The binder covered a patch of β-strands and adjoining loops on large ribosomal subunit protein uL6 from the Parcubacteria group. This surface offered aliphatic side chains and exposed backbone, bordered by charged residues.

Target sequence: MGRLSAKPIHVPEGVSARLENGVFSVKGPKGELSRVLPRDVVLVVAENGREISVVASKRVKTANLLGTAYVSARNMVQGVWEGFSKILEMEGVGYRASKEGNDIVFSLGFSHPVRYTPPDNVQLAVEKNTIRVVGIDKELVGKVAADIRALRPPEPYKGKGIRYQGERIQRKQGKKAGVGAT

The starting design, a 67-residue minibinder, met it with two strands, a loop and a helix.

Starting sequence: MKYKVYQRYPDRNGETMLQIVGDEDTLEEVADLVADVRDALERMLGRPVELRVTIENGVAIIEEVEQ

Structure prediction before any mutation:
């Protein structure tokens, strides 16, 4: 019985991929990424470099490790080719963001502004009430977007806060002001 | 003696590329790895695959035999 193999990953023109000493490296038009994959994973190349597959080498099992390696490799290839982005939207009167150098300064209804400094491989763009998080590392883009949303998550009554574009907010029935005050 | 095992393939431009596939301690382990590469290529390509394996000075090169 042979070793386990994952689905093929398409390698677009302009992208190169290599697995060496447990390090999966990709280069493409958007940049370069490297990541350590599980030790029992090897790379097989087909279609003149147009397709690659990750294969479990010596150890039986662990379909979980192979699946994780597959998803990481696929995301890295896509990232260096076209990149990843998340779009966030601010909702609320007086809520705004502006770029100051590499940082973004938010006005989110707190007593003071909130400054956010993105990590290196992530770019932030601000346009009106929209914040675009762009980068080649899918996990890092996701983390940065989540961290920005967490600065002021959407509240359940009016939906004020920072949300992902298209995010459905579970709304509660509005409460009357001063109910029970009398 | 360790063997370094590579897959040799042409890229999109016809340039020769090498991808390391593993380090093995014995020729039996090299043969097992070659079989895994063949199986993977056959699944990816949907057709039988014939491989040539050349071993010299502890380096094993795997490449597809073109039809």
């Amino acid at each position: 019985m042979g070793r386990l193999s994952a689905k093929p990953i398409h390698v677009p023109e302009g992208v190169s991929a290599r697995l060496e000493n447990g390090v999966f490296s990709v280069k493409g038009p958007k940049g370069e990424l490297s990541r350590v994959l599980p030790r029992d994973v090897v790379l097989v190349v087909a279609e003149n470099g147009r397709e690659i597959s990750v294969v479990a080498s010596k150890r039986v099992k662990t379909a979980n490790l192979l699946g994780t390696a597959y998803v990481s490799a696929r995301n890295m290839v896509q990232g260096v080719w076209e990149g990843f982005s998340k779009i966030l939207e601010m909702e609320g009167v007086g809520y705004r963001a502006s770029k100051e150098g590499n940082d973004i300064v938010f006005s989110l209804g707190f007593s003071h502004p909130v400054r956010y400094t993105p990590p290196d491989n992530v770019q932030l763009a601000v346009e009106k009430n929209t914040i675009r998080v762009v980068g080649i590392d899918k996990e890092l883009v996701g983390k940065v977007a989540a961290d920005i949303r967490a600065l002021r998550p959407p509240e359940p009554y009016k939906g004020k806060g920072i949300r992902y574009q298209g995010e459905r907010i579970q709304r509660k029935q509005g409460k009357k002001a001063g109910v029970g005050a009398t | 003696m360790k063997y370094k095992v590579y897959q040799r393939y042409p890229d999109r431009n016809g340039e020769t590329m090498l991808q390391i596939v593993g380090d093995e301690d014995t020729l039996e382990e090299v043969a097992d790895l070659v079989a895994d590469v063949r199986d993977a290529l056959e699944r990816m390509l949907g057709r039988p695959v014939e491989l040539r394996v050349t071993i010299e000075n502890g380096v094993a090169i795997i490449e597809e035999v073109e039809q």

None of these binders was made or assayed, and all structures and effects on binding are predictions. Each variant was built on and compared with the baseline, the best design up to that point.

## Variant 1

Swapping binder Gln19 to Asn in the second strand and Leu41 to Tyr in the helix left predicted affinity about the same. Gln19 had hydrogen-bonded to the backbone of target Leu19 and rested against Arg18, Leu19, Leu43 and Val45. The shorter Asn bonded to the target's Leu43 backbone instead, while Tyr41 retained the leucine's contacts with target Val44 and Ala46. New backbone bonds from binder Arg12 may have offset the lost packing. Neither swap was kept.

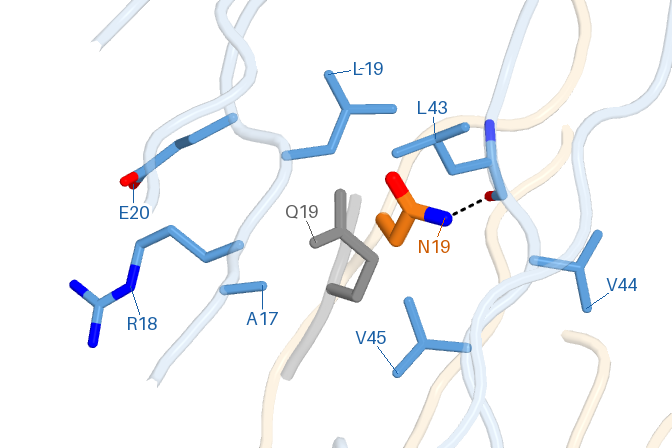
Gln19 to Asn, with the old side chain gray, the new one orange and target residues, including Leu19 and Leu43, blue. These views use one predicted model apiece and draw its polar contacts as dashes; the text goes by what most predictions agree on, which may be fewer bonds.

## Variant 2

The second-strand swaps Gln19 to Tyr and Asp23 to Trp were disfavored by the calculation. The binder could not be placed reliably, so its new contacts were unknown. Asp23 had made no steady target contact, which made loss of the Gln19 hydrogen bond the more plausible cause, although the swaps were not separated.

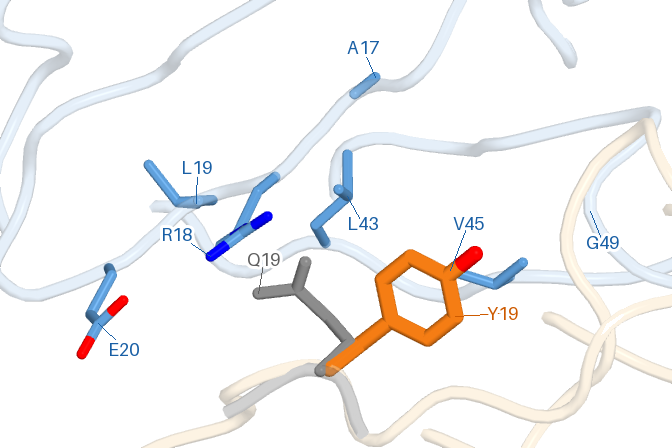
Gln19 to Tyr, overlaid on the baseline pose near target Leu19, Leu43 and Val45.

## Variant 3

Predicted affinity decreased with Ala40 to Leu in the binder's helix. The alanine methyl had sat against target Val44, and the variant had no dependable binding mode. The helix probably lay too close to the target here to admit a larger side chain.

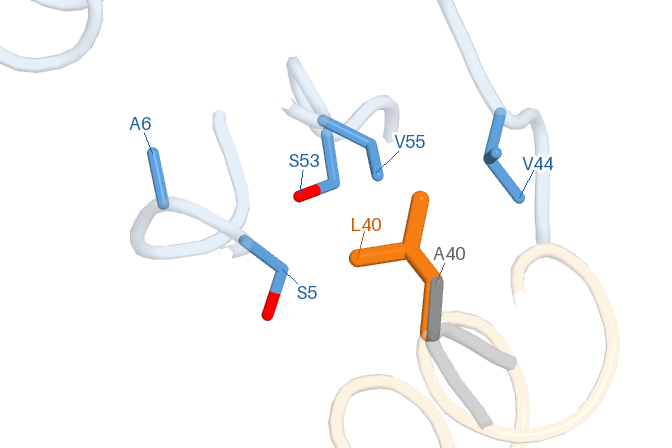
Ala40 to Leu, overlaid on the baseline pose near target Val44, Ser53 and Val55.

## Variant 4

A binder with Gln7 to Phe in the first strand and Arg12 to Tyr in the loop came out behind in the prediction. Gln7 and Arg12 had hydrogen-bonded to the target backbone at Val45 and Val11, respectively. Aromatic rings would be unlikely to reproduce those bonds, but the modelled complex was too uncertain to show which swap mattered.

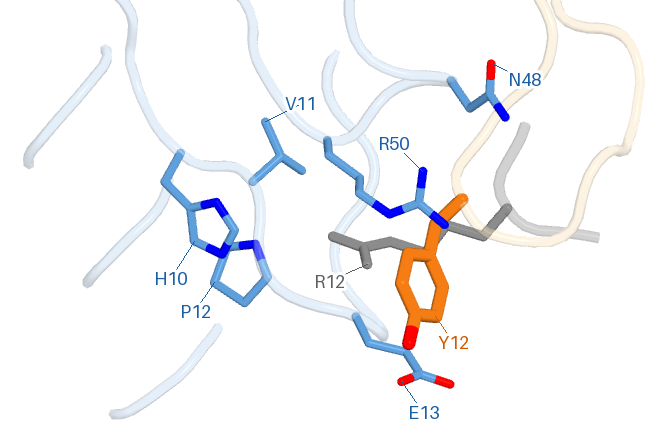
Arg12 to Tyr, superimposed on the baseline pose beside target Val11, Glu13, Asn48 and Arg50.

## Variant 5

With Pro10 to Ile and Gln19 to Phe, one in each of the two binder strands, predicted affinity was lower. Pro10 had only grazed target Asn48 and Gly49, whereas Gln19 had supplied a hydrogen bond that a phenyl ring cannot form. That loss may explain why no convincing complex emerged, though removing the proline could also have altered the strand.

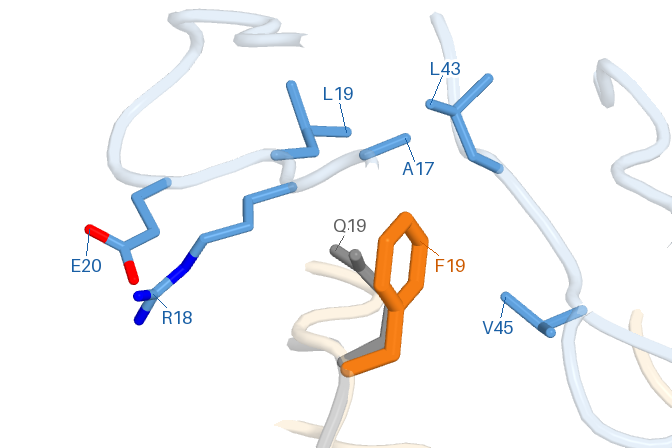
Gln19 to Phe among target Arg18, Leu19, Leu43 and Val45.

## Variant 6

Pairing Val21 to Tyr in the binder's second strand with Leu41 to Tyr in its helix lowered predicted affinity. Val21 had lightly touched target Val42 and Leu43, and the variant's placement was unresolved. Because Tyr41 had been tolerated in variant 1, crowding by Tyr21 was a reasonable but unconfirmed explanation.

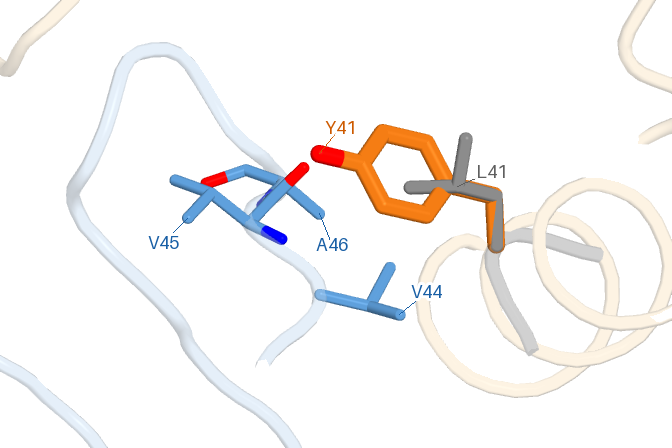
Leu41 to Tyr, overlaid on the baseline pose beside target Val44, Val45 and Ala46.

## Variant 7

With Ile20 to Asp in the second strand and Leu45 to Arg in the helix, the binder's predicted affinity was much higher. Asp20 kept the isoleucine's contact with target Glu20 and added a hydrogen bond to the Asn21 backbone. Binder Leu45 had leaned on target Ala46 and Glu47, whereas Arg45 formed a salt bridge with Glu47. Another bridge appeared between binder Glu24 and target Arg59.

Both swaps appeared to suit the polar border of the site better than the hydrocarbon side chains had, but their shares of the gain were unknown. This variant became the baseline.

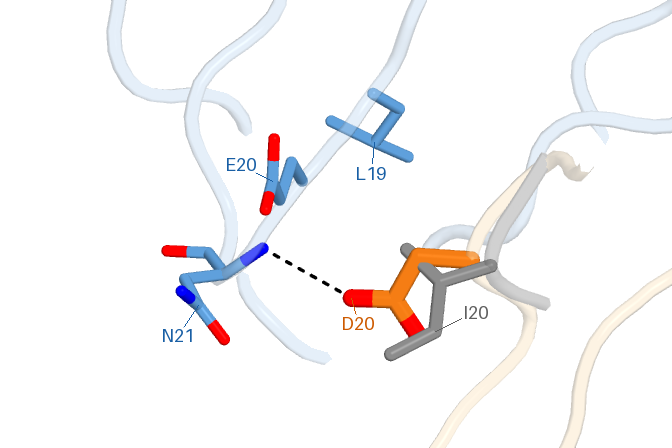
Ile20 to Asp beside target Leu19, Glu20 and Asn21.

## Variant 8

The helix swap Asp36 to Ile was favored by the calculation. Asp36, which had engaged target Arg3 in the starting design, lay against target Lys58 in the baseline and hydrogen-bonded to its backbone. Ile36 rested on target Ser57 instead, and binder Met44 lost contact with target Glu51 and Ile52. The contacts alone did not explain the gain; isoleucine may have cost less to shield from water or suited the helix better. The swap was carried into the baseline.

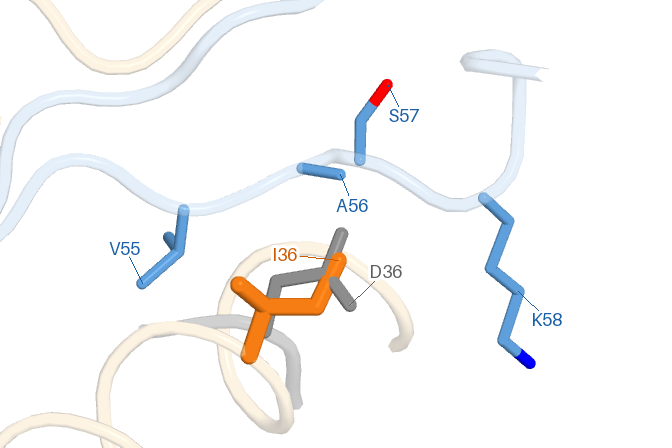
Asp36 to Ile beside target Val55, Ala56, Ser57 and Lys58.

## Variant 9

Asp11 to Ser, in the binder's first strand, made no appreciable difference to predicted affinity. Both residues merely brushed target Asn48, suggesting that the charge at this peripheral position contributed little. The baseline kept Asp11.

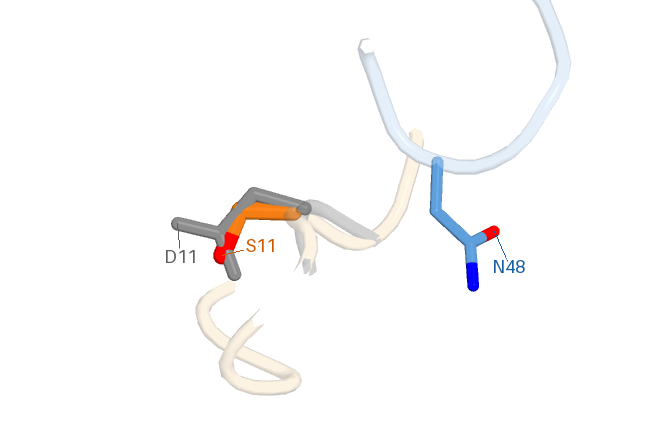
Asp11 to Ser next to target Asn48.

## Variant 10

The binder swaps Arg12 to Lys in the loop and Asp20 to Glu in the second strand came out level in the prediction. Lys12 stayed against target Glu13 but lost the arginine's hydrogen bonds to Val11, Pro12 and Asn48. It also no longer lay close to the like-charged target Arg50, which may have compensated. Glu20 preserved the bond to the target's Asn21 backbone. Neither swap was adopted.

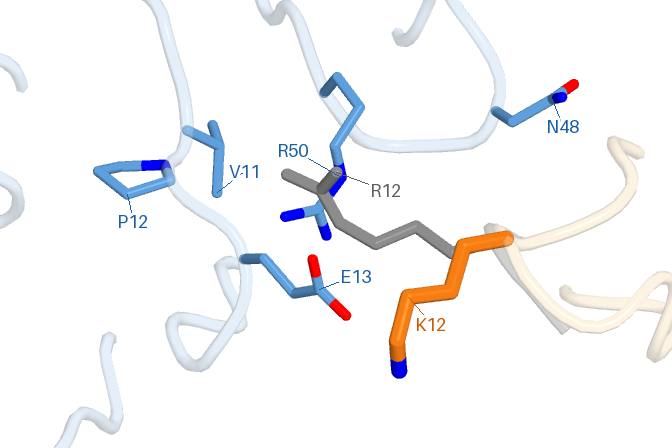
Arg12 to Lys with target Val11, Pro12, Glu13, Asn48 and Arg50.

## Variant 11

Swapping Gln7 to Ile in the binder's first strand sharply decreased predicted affinity. Glutamine had both packed against target Val45 and hydrogen-bonded to its backbone, and with isoleucine no reliable complex was obtained. This single swap suggested that hydrophobic bulk could not replace the reach and hydrogen bonding of the amide.

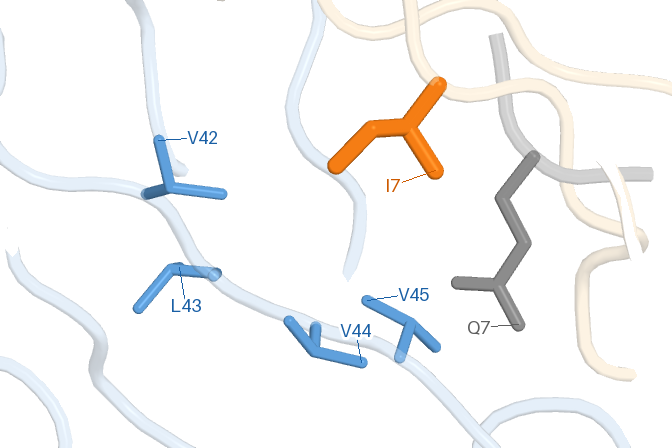
Gln7 to Ile beside target Val42, Leu43, Val44 and Val45.

## Variant 12

Gln7 to Phe in the first strand, combined with Glu24 to Asn in the second, was strongly disfavored by the calculation. Phe7 lay against target Val44 without the bond to Val45, and Asn24 gave up the salt bridge to target Arg59. Binder Gln19 also lost its bond to target Leu19. The result fitted a need for Gln7, although the missing salt bridge could have contributed.

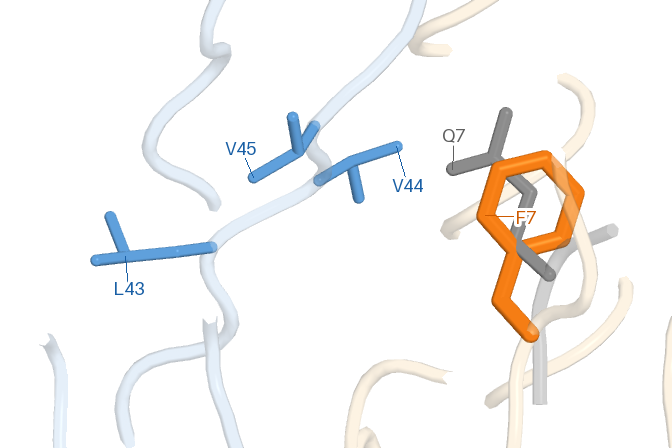
Gln7 to Phe near target Leu43, Val44 and Val45.

## Variant 13

Predicted affinity was essentially unchanged by Leu41 to Val in the binder's helix. Leucine had packed against target Val44 and Ala46, while the shorter valine only skimmed Val44 and Val45. Binder Met44 regained contact with target Glu51 and Ile52, perhaps making up the difference. Leu41 remained in the baseline.

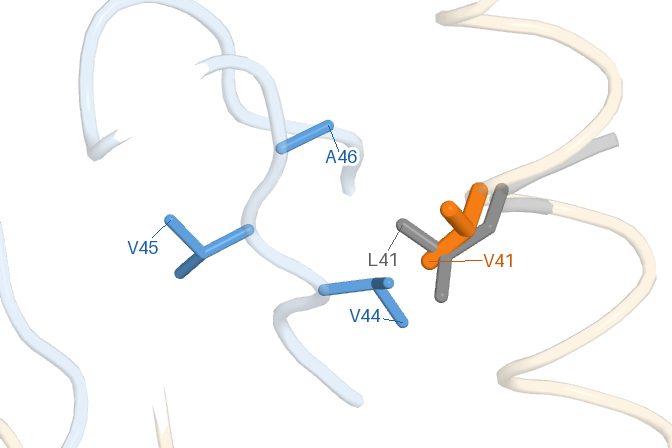
Leu41 to Val opposite target Val44, Val45 and Ala46.

## Variant 14

The first-strand swap Tyr9 to Arg put the binder far behind in the prediction. Arginine still touched target Val45, as tyrosine had, but binder Gln7 lost its packing against that valine and binder Gln19 lost contact with target Leu43. New contacts with target Asn48 and Leu19 evidently did not compensate. The flat ring may have covered Val45 better and helped position the two glutamines.

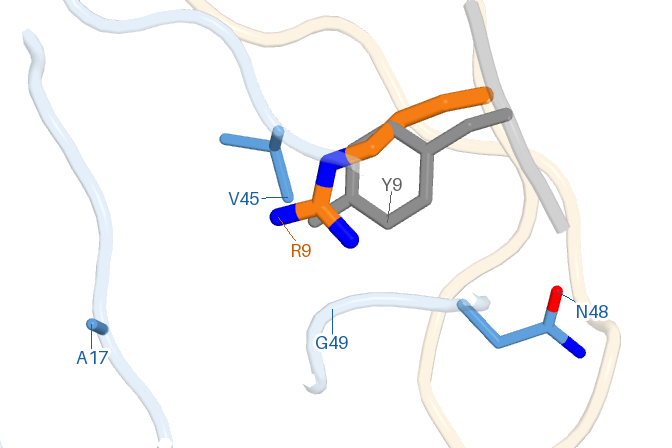
Tyr9 to Arg with target Ala17, Val45, Asn48 and Gly49.

## Variant 15

Val21 to Leu in the binder's second strand, together with Arg43 to Phe in its helix, gave about the same predicted affinity as the baseline. Both original residues had made only glancing contacts. Leu21 settled against target Val42, and Phe43 against target Leu4, Lys7 and Pro8. The contacts did not explain why this added packing brought no benefit, and the swaps were not kept.

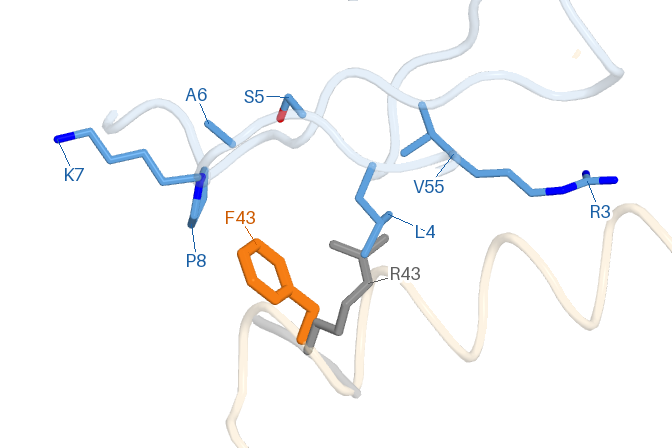
Arg43 to Phe near target Leu4, Lys7 and Pro8.

## The preferred design and its interface

Variant 8 was the best design overall. It carried Ile20 to Asp, Asp36 to Ile and Leu45 to Arg, and its predicted affinity was much higher than that of the starting design, with a confidently modelled interface.

Final sequence: MKYKVYQRYPDRNGETMLQDVGDEDTLEEVADLVAIVRDALERMRGRPVELRVTIENGVAIIEEVEQ

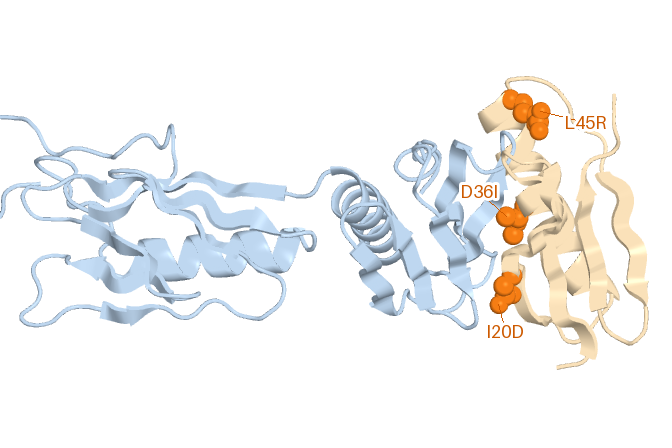
The final complex, with the target pale blue, the binder pale orange and side chains that differ from the start as orange spheres.

The predictions favored a binder that hydrogen-bonded to the target's exposed backbone while covering its aliphatic center. On the binder's strands, that meant glutamines at positions 7 and 19, bonded to target Val45 and Leu19, and tyrosine at position 9 over Val45. On its helix, Val37, Ala40, Leu41 and Met44 covered target Val44, with a small side chain preferred at 40 and more latitude at 41.

Around that center, the calculation favored isoleucine over aspartate at binder position 36, and an acidic residue at 20, bonded to the target's Asn21 backbone, together with arginine at 45 facing target Glu47. Binder Glu24, Glu29 and Asp32 complemented the charges of target Lys58 and Arg59.

The swaps to avoid, by prediction, were hydrophobic replacements for binder Gln7, arginine at 9 and leucine at 40. Aromatic residues at 19 or 21 were also suspect, although they were examined only alongside other swaps.